The target is an ASCH domain-containing protein from candidate division MSBL1.

Target sequence: MDRLFVPLKTEPFQWFRSGKKKWELRGISSQFNRDTVVPSRSVELRKGYNGESIWGIVDCVETFGSLESVVDNLDFRAIIPPTETRGGFLSRAKELLSGYDEFIAFRVLIEDKEK

Starting nanobody, numbered sequentially along the chain: QVQLQESGGGLVQSGGSLRLSCAASRNISSFNATGWYRQAPGNQRELVASILPDGRTVYVDSVKGRFTISRDIAENTVYLQMNSLNPEDTAVYYCKGFSASGRSYDEYWGKGTQVTVSS

In silico complex, binder last:
């Protein structure tokens, strides 16, 4: 069965594991778009390309034409938990997603397992 | 060609329990996910619980500890045990099967079963 593969840096991975992060935000690309990111699809959240994984399911999907519209519609602390202000989130997100004009956000419900 | 048939809905008082069943016309372990969704009046359909091919389970926060999804592969049936029900759980509950390959996917929905929780 085909899954959505989501490689993550260490911090975002740990934020999903702890439950602080609910949403993954990506620039729209051949890997992440409305055809590949669909509700009910199983998701592998992997630390890097060779690390451990946690599994989940895509809960809901939203697309945006700007990072400003992301923060206007979603709780930015559920995307990048350390960010405390709208401006802090935008500054960090613009750096991370430099070069993208369109964005996709998807909420992941992670598997229910004990820590 | 895939059929999903829900049963077990009804009227129950707050604090009560219900068990929903979803019988599938084909092997349920062939789906990427099989699960339960619900839709209350005026709301969008939302995920409640899902079970992955290897048996891992996923729940929304509002039902954790109260609802349990399970399956019987031999009977091609998925269950939702709902305990400690409250009026906010009132909705039509739908069984869903999902499969995906590359850029194509198929969704299969049951007709739904009404769950009504009175105060």
């Amino acid at each position: 069965m085909d899954r959505l593969f989501v490689p993550l840096k260490t911090e975002p991975f740990q934020w999903f594991r702890s439950g602080k992060k609910k949403w993954e935000l990506r620039g729209i690309s051949s890997q992440f778009n409305r055809d590949t990111v669909v509700p009910s699809r199983s998701v592998e959240l992997r630390k890097g390309y060779n690390g451990e994984s946690i599994w989940g399911i895509v809960d809901c999907v939203e697309t945006f034409g700007s990072l400003e519209s992301v923060v206007d519609n979603l709780d930015f602390r559920a995307i990048i938990p350390p960010t405390e202000t709208r401006g802090g989130f935008l500054s960090r997100a613009k750096e991370l997603l430099s070069g993208y004009d369109e964005f996709i956000a998807f909420r992941v419900l992670i598997e229910d397992k004990e820590k | 060609q895939v059929q999903l048939q829900e049963s077990g809905g009804g009227l129950v008082q707050s604090g009560g329990s219900l068990r929903l069943s979803c019988a599938a016309s084909r092997n349920i372990s062939s789906f990427n996910a099989t699960g339960w969704y619900r839709q209350a009046p005026g709301n969008q359909r939302e995920l409640v619980a899902s079970i992955l091919p290897d048996g891992r389970t996923v729940y929304v926060d509002s039902v954790k500890g109260r609802f349990t999804i399970s399956r019987d592969i031999a009977e091609n049936t998925v269950y939702l045990q709902m305990n400690s029900l409250n009026p906010e759980d009132t909705a039509v509950y739908y069984c869903k099967g999902f499969s995906a390959s590359g850029r194509s996917y198929d969704e299969y929905w049951g007709k739904g079963t009404q769950v009504t929780v009175s105060s």

All structures and outcomes described here come from computation, and none has been measured in an experiment.

## Trial 1: positions 56, 59 and 107

Three binder residues change together: arginine 56 to glutamine and tyrosine 59 to tryptophan in CDR2, and glutamate 107 to serine in CDR3. Arg56 lies against the target's Trp55 and forms a salt bridge with its Glu111. Tyr59 rests on target Asp112, while Glu107 only grazes target Pro39.

The prediction is that these mutations weaken binding, so the starting design remains the incumbent, the best so far. The variant has no reliable modelled pose. Losing the salt bridge is a plausible cause, but the three effects cannot be separated.

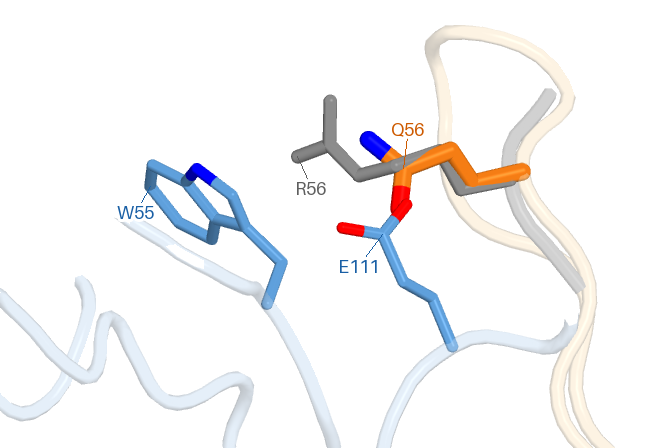
Arginine 56 to glutamine, overlaid on the earlier pose near target Trp55 and Glu111, with the old side chain gray, the new one orange and target residues blue. Each close-up shows one of several predicted models, with close polar atoms joined by dashes; only those that persist from model to model count as bonds in the text.

## Trial 2: position 98

The mutation is phenylalanine 98 to tyrosine, in CDR3. The original ring sits against the target's Val38, Ser40 and Arg41.

The binder with Tyr98 is expected to bind less avidly than the incumbent and is set aside. No dependable pose emerges. Tyrosine adds only a hydroxyl, so the site may lack room or a hydrogen-bond partner for it.

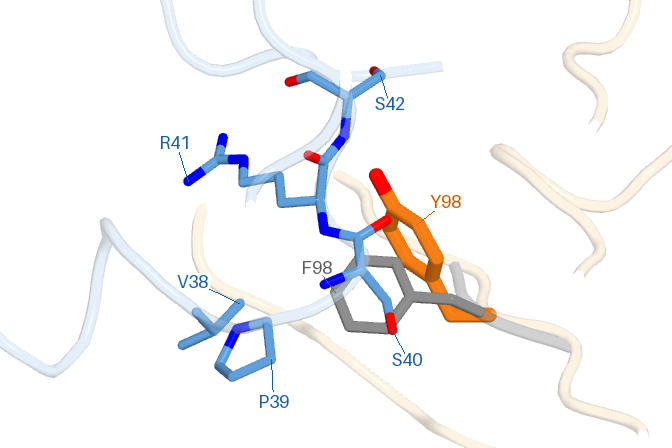
Phenylalanine 98 to tyrosine, overlaid on the earlier pose beside target Val38, Ser40 and Arg41.

## Trial 3: position 105

Further along CDR3, the mutation is tyrosine 105 to histidine. The tyrosine leans on the target's Val38.

Predicted affinity improves, and the His105 design becomes the incumbent. Histidine keeps the Val38 contact, and the binder's Ala100 now reaches target Arg41. The smaller ring may let the loop settle closer to the target.

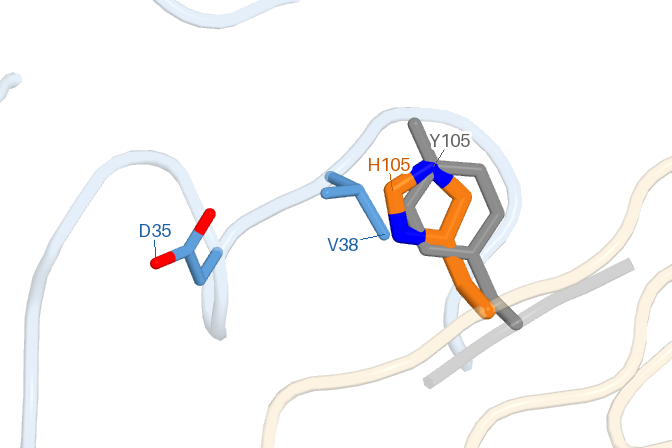
Tyrosine 105 to histidine, with target Asp35 and Val38.

## Trial 4: position 103

This trial changes arginine 103 to lysine in CDR3. The arginine hydrogen-bonds to the backbone of target Ser30 and lies against target Asp35, forming a salt bridge.

With Lys103, computed binding comes out about equal to the incumbent's, and Arg103 stays. Lysine only brushes the target's Ser30, Asp35 and Thr36. The arginine's bonds therefore seem to add little, as often happens where water competes for charged groups.

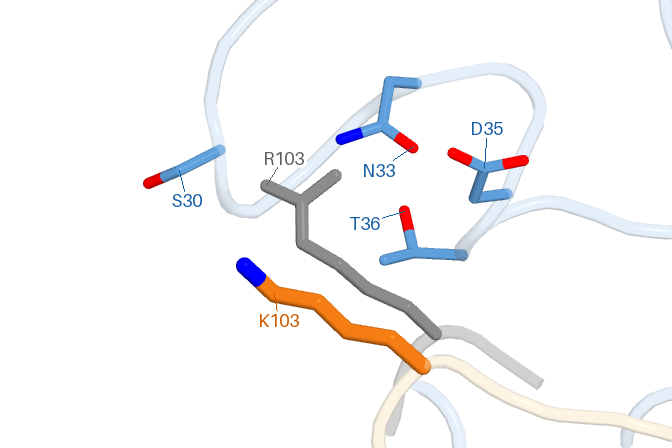
Arginine 103 to lysine, with target Ser30, Asn33, Asp35 and Thr36.

## Trial 5: position 98

The mutation is phenylalanine 98 to leucine, replacing the ring that covers the target's Val38, Ser40 and Arg41 with a smaller, branched side chain.

The prediction is that leucine weakens binding, and the incumbent stands. The pose shifts, leaving Leu98 only a glancing contact with target Ser40. Binder Leu52 parts from target Trp55, and binder Ala100 from target Arg41. With these neighbours, the ring seems to help hold the binder in position.

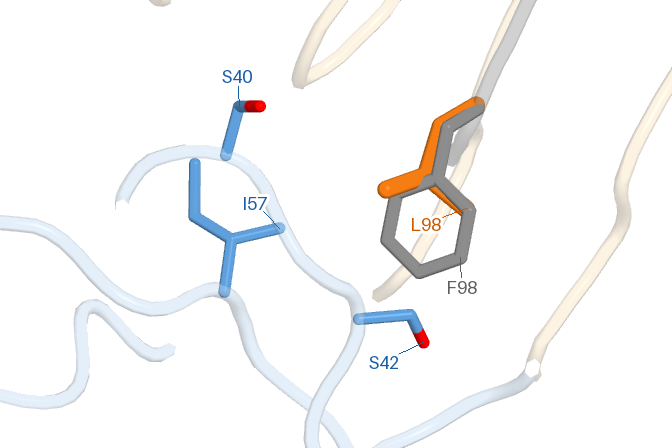
Phenylalanine 98 to leucine, with the old binder overlaid on the new pose near target Ser40, Ser42 and Ile57.

## Trial 6: position 100

Here the mutation is alanine 100 to proline, at the CDR3 residue that touches the target's Arg41.

The binder with Pro100 is predicted to bind far less avidly than the incumbent and is dropped. Its placement on the target is uncertain. Proline restricts the backbone and removes an amide hydrogen, which the loop may not accommodate in this sequence.

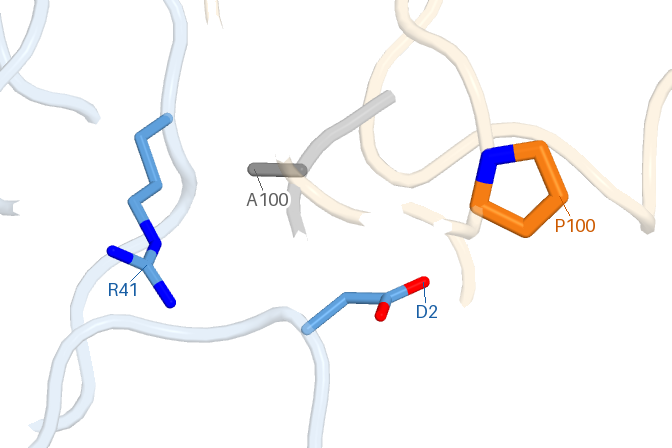
Alanine 100 to proline, overlaid on the earlier pose near target Asp2 and Arg41.

## Trial 7: positions 32, 100 and 103

This trial combines asparagine 32 to aspartate in CDR1 with alanine 100 to proline and arginine 103 to glycine. Asn32 hydrogen-bonds to the target's Ser42 and to the backbone of its Asp2. Ala100 touches target Arg41, and Arg103 bonds to target Ser30 and Asp35.

Predicted affinity worsens sharply, and the incumbent is unchanged. There is no trustworthy pose to inspect. Proline and glycine together could reshape CDR3, but no single mutation can be blamed.

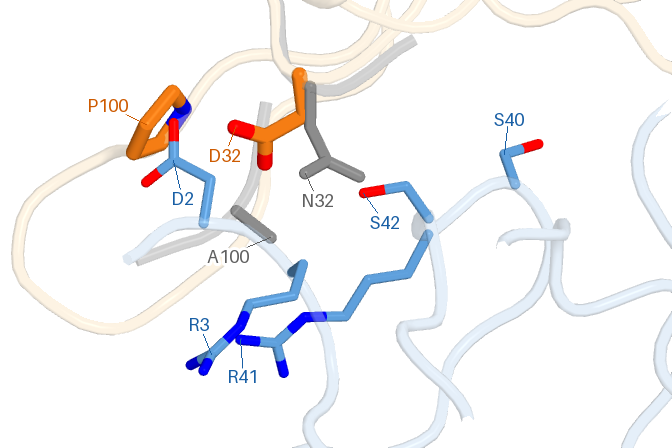
Asparagine 32 to aspartate and alanine 100 to proline, overlaid on the earlier pose near target Asp2, Arg41 and Ser42.

## Trial 8: positions 32, 59 and 100

The mutations are asparagine 32 to aspartate, tyrosine 59 to serine and alanine 100 to proline. Asn32 bonds to the target's Asp2 and Ser42, Tyr59 rests on its Asp112, and Ala100 meets its Arg41.

With these three, modelled binding comes out stronger than the incumbent's, and all are carried forward. Asp32 hydrogen-bonds to the backbone and side chain of target Ser42, and Pro100 lies against target Asp2. Ser59 hydrogen-bonds to target Asp112, which also gains a hydrogen bond from binder Thr57 and a salt bridge from framework Lys64. Binder His105 leaves target Val38.

The polar network around Asp112 is an appealing explanation, although the gain belongs to the combination. Proline at 100, unfavorable alone, is evidently acceptable in this company.

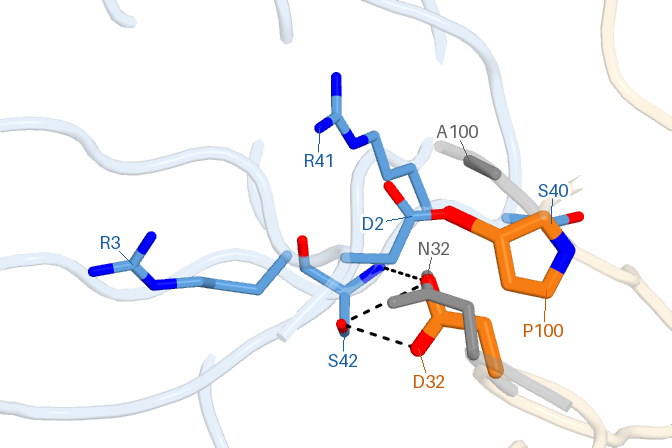
Asparagine 32 to aspartate and alanine 100 to proline, with target Asp2, Arg41 and Ser42.

## Trial 9: position 59

The mutation is serine 59 to phenylalanine. The serine hydrogen-bonds to the target's Asp112 through both its backbone and its side chain.

The prediction is that phenylalanine weakens binding, so Ser59 stays. The ring touches Asp112 without bonding to it, and the links from binder Thr57's side chain and Lys64 to that aspartate disappear too. A bulky ring probably keeps these polar partners from gathering around the carboxylate.

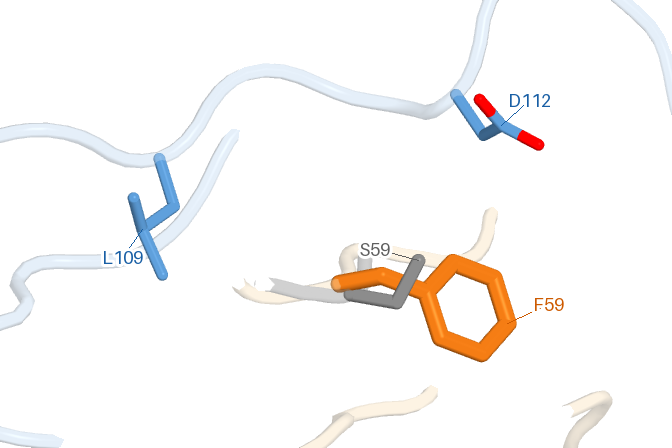
Serine 59 to phenylalanine, with target Leu109 and Asp112.

## Trial 10: positions 52, 58 and 59

CDR2 receives leucine 52 to tyrosine, valine 58 to aspartate and serine 59 to aspartate. Leu52 contacts the target's Ser42 and Trp55, Val58 nestles against its Gly56, Ile57 and Leu109, and Ser59 bonds to its Asp112.

This binder is expected to bind far less avidly than the incumbent and is discarded. No convincing pose is found. In the incumbent's arrangement, Asp58 would put a charge on a hydrophobic patch and Asp59 would face another negative charge. Either could contribute, as could the larger residue at 52.

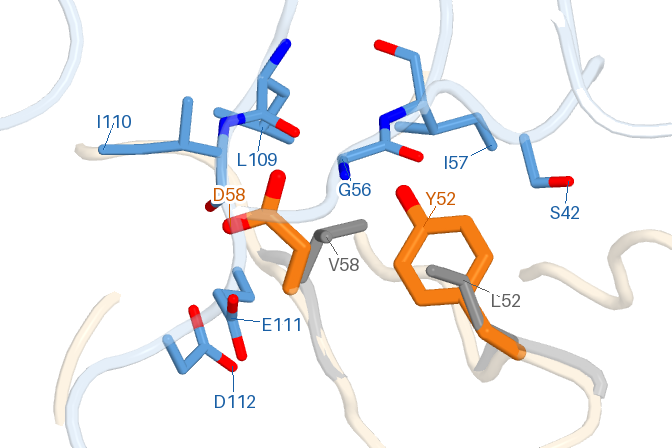
Leucine 52 to tyrosine and valine 58 to aspartate, overlaid on the earlier pose near target Ser42, Ile57 and Leu109.

## Trial 11: positions 50, 52 and 56

The mutations are serine 50 to proline, leucine 52 to glycine and arginine 56 to serine. Ser50 skims the target's Ile57. Leu52 and Arg56 both lie on its Trp55, and Arg56 also pairs with its Glu111.

Predicted affinity falls steeply, and the incumbent holds. The variant cannot be placed with confidence. Shortening two side chains likely uncovers Trp55 and removes the salt bridge, while proline may distort the binder's strand.

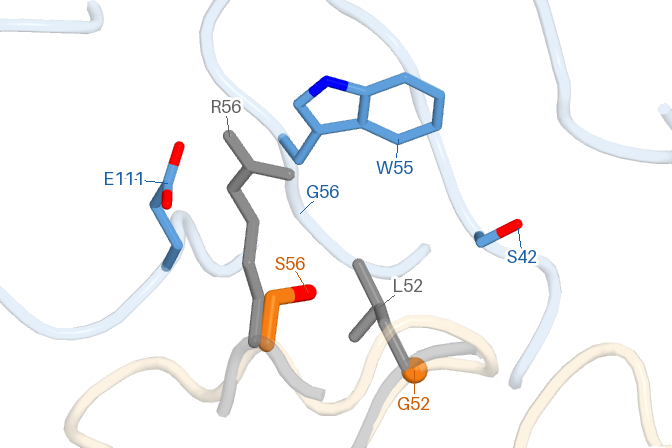
Leucine 52 to glycine and arginine 56 to serine, overlaid on the earlier pose near target Ser42, Trp55 and Glu111.

## Trial 12: position 59

Changing serine 59 to tyrosine restores the starting residue in place of the serine that hydrogen-bonds to the target's Asp112.

With Tyr59, computed binding comes out weaker than the incumbent's, and serine is retained. Binder His105 regains target Val38, but the tyrosine merely rests on Asp112, and the side-chain bonds from binder Thr57 and Lys64 vanish. This reversal isolates serine's contribution. Since phenylalanine behaves similarly, the ring's bulk is the likely problem, and a hydroxyl at its tip does not make up for it.

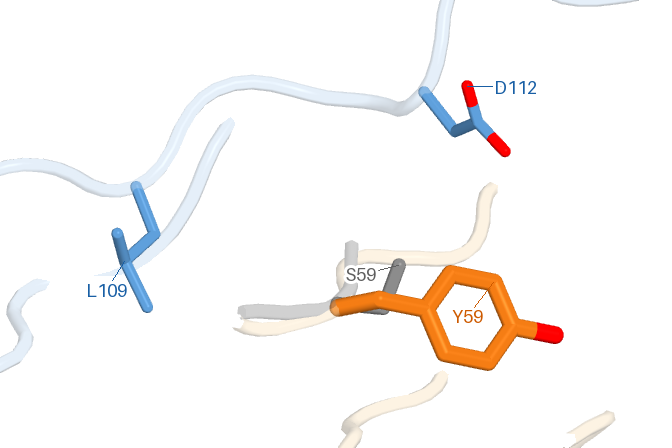
Serine 59 to tyrosine, with target Leu109 and Asp112.

## Trial 13: positions 52, 59 and 107

This trial joins leucine 52 to isoleucine, serine 59 to tyrosine and glutamate 107 to lysine. Leu52 touches the target's Ser42 and Trp55, Ser59 bonds to its Asp112, and Glu107 lies at the margin near its Pro39.

The prediction is that the set greatly weakens binding, and it is not kept. No credible pose results. Tyr59 alone costs less, so the altered branching at 52, the charge reversal at 107 or both probably add to the loss.

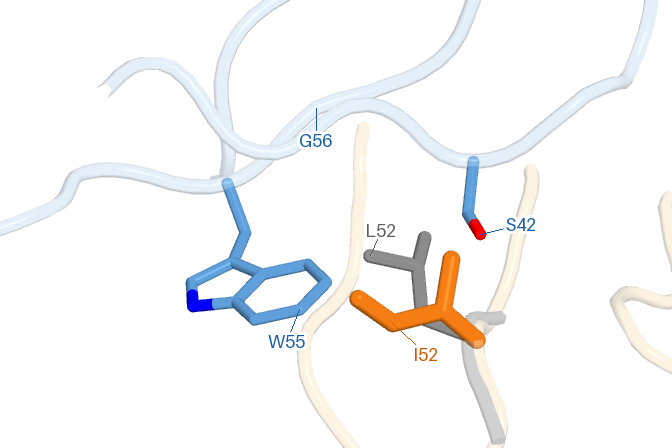
Leucine 52 to isoleucine, overlaid on the earlier pose near target Ser42, Trp55 and Gly56.

## Trial 14: position 57

The mutation is threonine 57 to tyrosine, in CDR2. Threonine holds the target's Asp112 through a backbone-to-backbone hydrogen bond and another from its hydroxyl.

The binder with Tyr57 is predicted to bind less avidly than the incumbent, so Thr57 remains. The backbone bond survives, but the side chain now only presses against Asp112. As at position 59, a hydroxyl close to the backbone seems better placed to reach this aspartate.

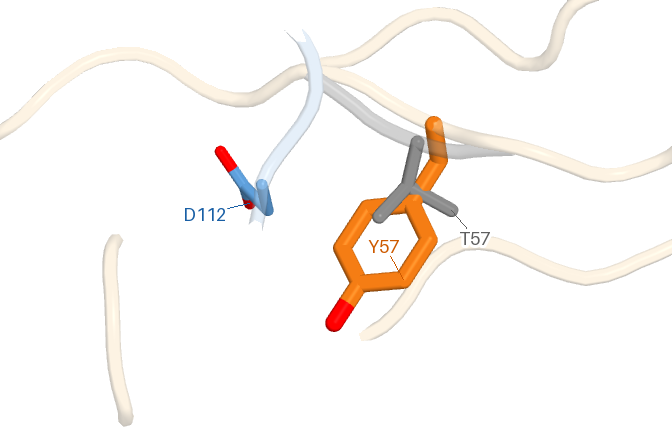
Threonine 57 to tyrosine, with target Asp112.

## Trial 15: positions 33, 50 and 56

The mutations are alanine 33 to lysine in CDR1, serine 50 to lysine and arginine 56 to phenylalanine. Ala33 lightly touches the target's Ser40 and Ile57, and Ser50 also brushes that isoleucine. Arg56 engages target Trp55 and Glu111.

Predicted affinity is much worse, leaving the incumbent in place. The modelled pose is unreliable. Two long, charged side chains may crowd the area around Ile57, and phenylalanine cannot form the salt bridge to Glu111.

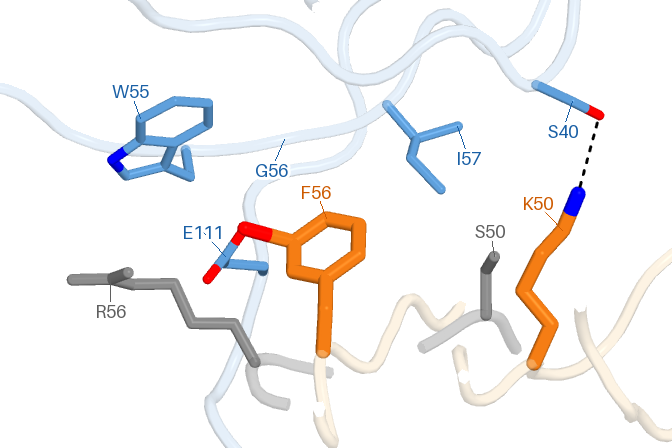
Arginine 56 to phenylalanine and serine 50 to lysine, overlaid on the earlier pose near target Trp55, Ile57 and Glu111.

## Trial 16: position 58

The mutation is valine 58 to phenylalanine. The valine fits against the target's Gly56, Ile57 and Leu109.

With Phe58, modelled binding comes out far weaker than the incumbent's, and valine stays. No well-supported pose is obtained. Both residues are hydrophobic, so size and shape are the likely issue: the patch appears to need a compact nonpolar side chain.

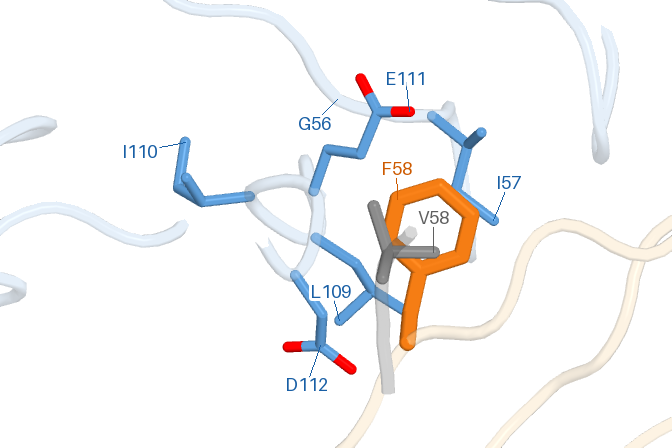
Valine 58 to phenylalanine, with target Gly56, Ile57 and Leu109.

## Trial 17: position 98

The mutation phenylalanine 98 to leucine returns, now in a binder carrying Asp32, Ser59 and Pro100. Here the ring contacts the target's Val38 and Arg41.

The prediction is that leucine strengthens binding, and this design becomes the incumbent. Leu98 keeps both contacts. Binder Asp32 now lies against target Arg41, and binder Ser104 hydrogen-bonds to the backbone of target Asp35. These gains apparently outweigh a lost hydrogen bond from framework Tyr37 to target Ser40 and the approach of Asp32 to the like-charged target Asp2.

The same mutation is unfavorable in trial 5. The three intervening changes may steady the pose enough that the ring is no longer needed.

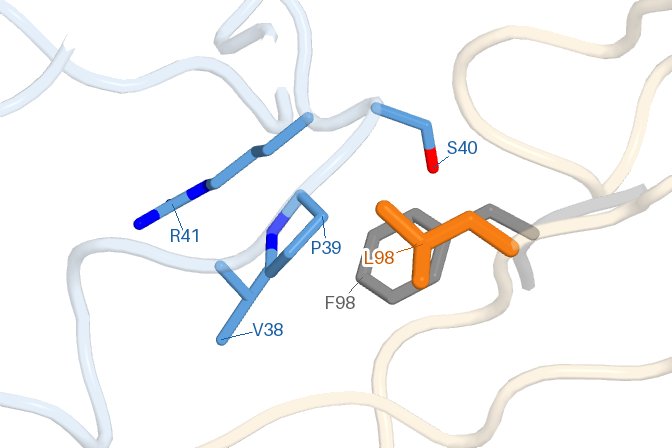
Phenylalanine 98 to leucine, with target Val38, Pro39, Ser40 and Arg41.

## Trial 18: position 32

The mutation is aspartate 32 to serine. The aspartate lies against the target's Arg41, hydrogen-bonds to the backbone and side chain of its Ser42, and sits near its negative Asp2.

The binder with Ser32 is expected to bind far less avidly than the incumbent and is not adopted. Serine touches only Asp2. Binder Leu98 picks up target Ser40, but the binder's Leu47, Leu52 and Arg56 lose their packing against the target's Ile57, Trp55 and Glu111, respectively. Serine is probably too short to bond to Ser42 as aspartate and asparagine do, and that anchor seems to matter more than relieving the repulsion.

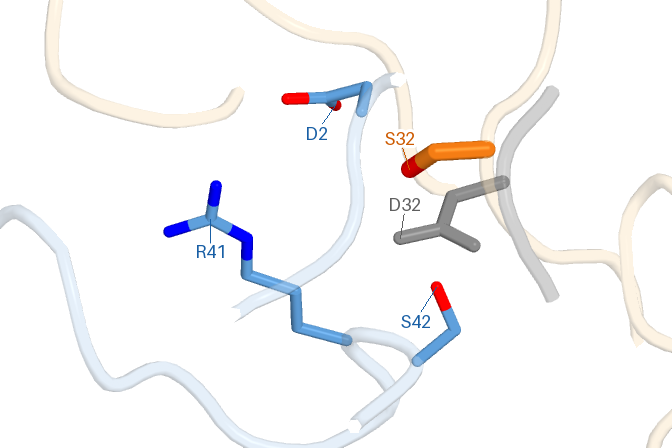
Aspartate 32 to serine, with target Asp2, Arg41 and Ser42.

## Trial 19: positions 32, 33 and 52

The mutations are aspartate 32 to glycine, alanine 33 to glutamate and leucine 52 to aspartate. Asp32 engages the target's Arg41 and Ser42, Ala33 skims its Ser40 and Ile57, and Leu52 covers its Ser42, Trp55 and Ile57.

Predicted affinity drops markedly, and the incumbent stands. Gly32 makes no lasting contact, while Glu33 takes over the hydrogen bonds to target Ser42 and touches target Ser40 and Arg41. Binder Asp54 gains a contact with target Met1, but Asp52 scarcely reaches Ser42. Replacing the hydrogen bonds is not enough, perhaps because the hydrophobic cover over Trp55 and Ile57 is gone.

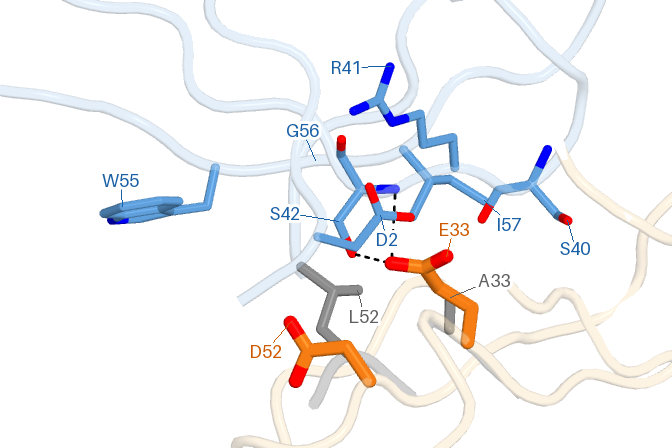
Alanine 33 to glutamate and leucine 52 to aspartate, with target Arg41, Ser42, Trp55 and Ile57.

## What this target wants from a binder

The best design is the one from trial 17. It differs from the start at Asp32, Ser59, Leu98, Pro100 and His105, has a confidently modelled interface, and is predicted to bind far more strongly.

Final sequence: QVQLQESGGGLVQSGGSLRLSCAASRNISSFDATGWYRQAPGNQRELVASILPDGRTVSVDSVKGRFTISRDIAENTVYLQMNSLNPEDTAVYYCKGLSPSGRSHDEYWGKGTQVTVSS

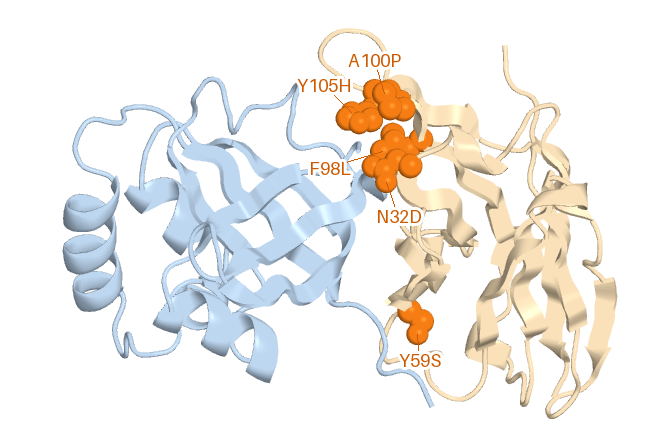
The whole final complex, with the target pale blue, the binder pale orange and side chains that differ from the start as orange spheres.

The predictions favor aliphatic side chains over the target's Trp55, Ile57 and Leu109, supplied by the binder's Leu47, Leu52 and especially the compact Val58. Beside them, binder Arg56 covers Trp55 and pairs with target Glu111, although it is only ever changed alongside other residues. Target Asp112 is best served by short hydroxyl side chains at binder positions 57 and 59, supported by the positive Lys64. Target Ser42 calls for a hydrogen-bonding partner with enough reach, here binder Asp32.

In CDR3, the favored arrangement has Lys96 bonding to the target's Pro39 and Ser40, and Ser104 to its Asp35. Leu98 and His105 cover target Val38 and Arg41, His105 also hydrogen-bonds to target Arg41 and Asp2, and Pro100 rests on that aspartate. Leu98 and Pro100 depend on the surrounding sequence, so they are best kept together with Asp32 and Ser59.

The predictions argue against aromatic rings at binder positions 57, 58 and 59, tyrosine at 98, and shortening residue 32. Combinations that replace Leu52 or Arg56, or put charge against the target's hydrophobic patch, also fare poorly.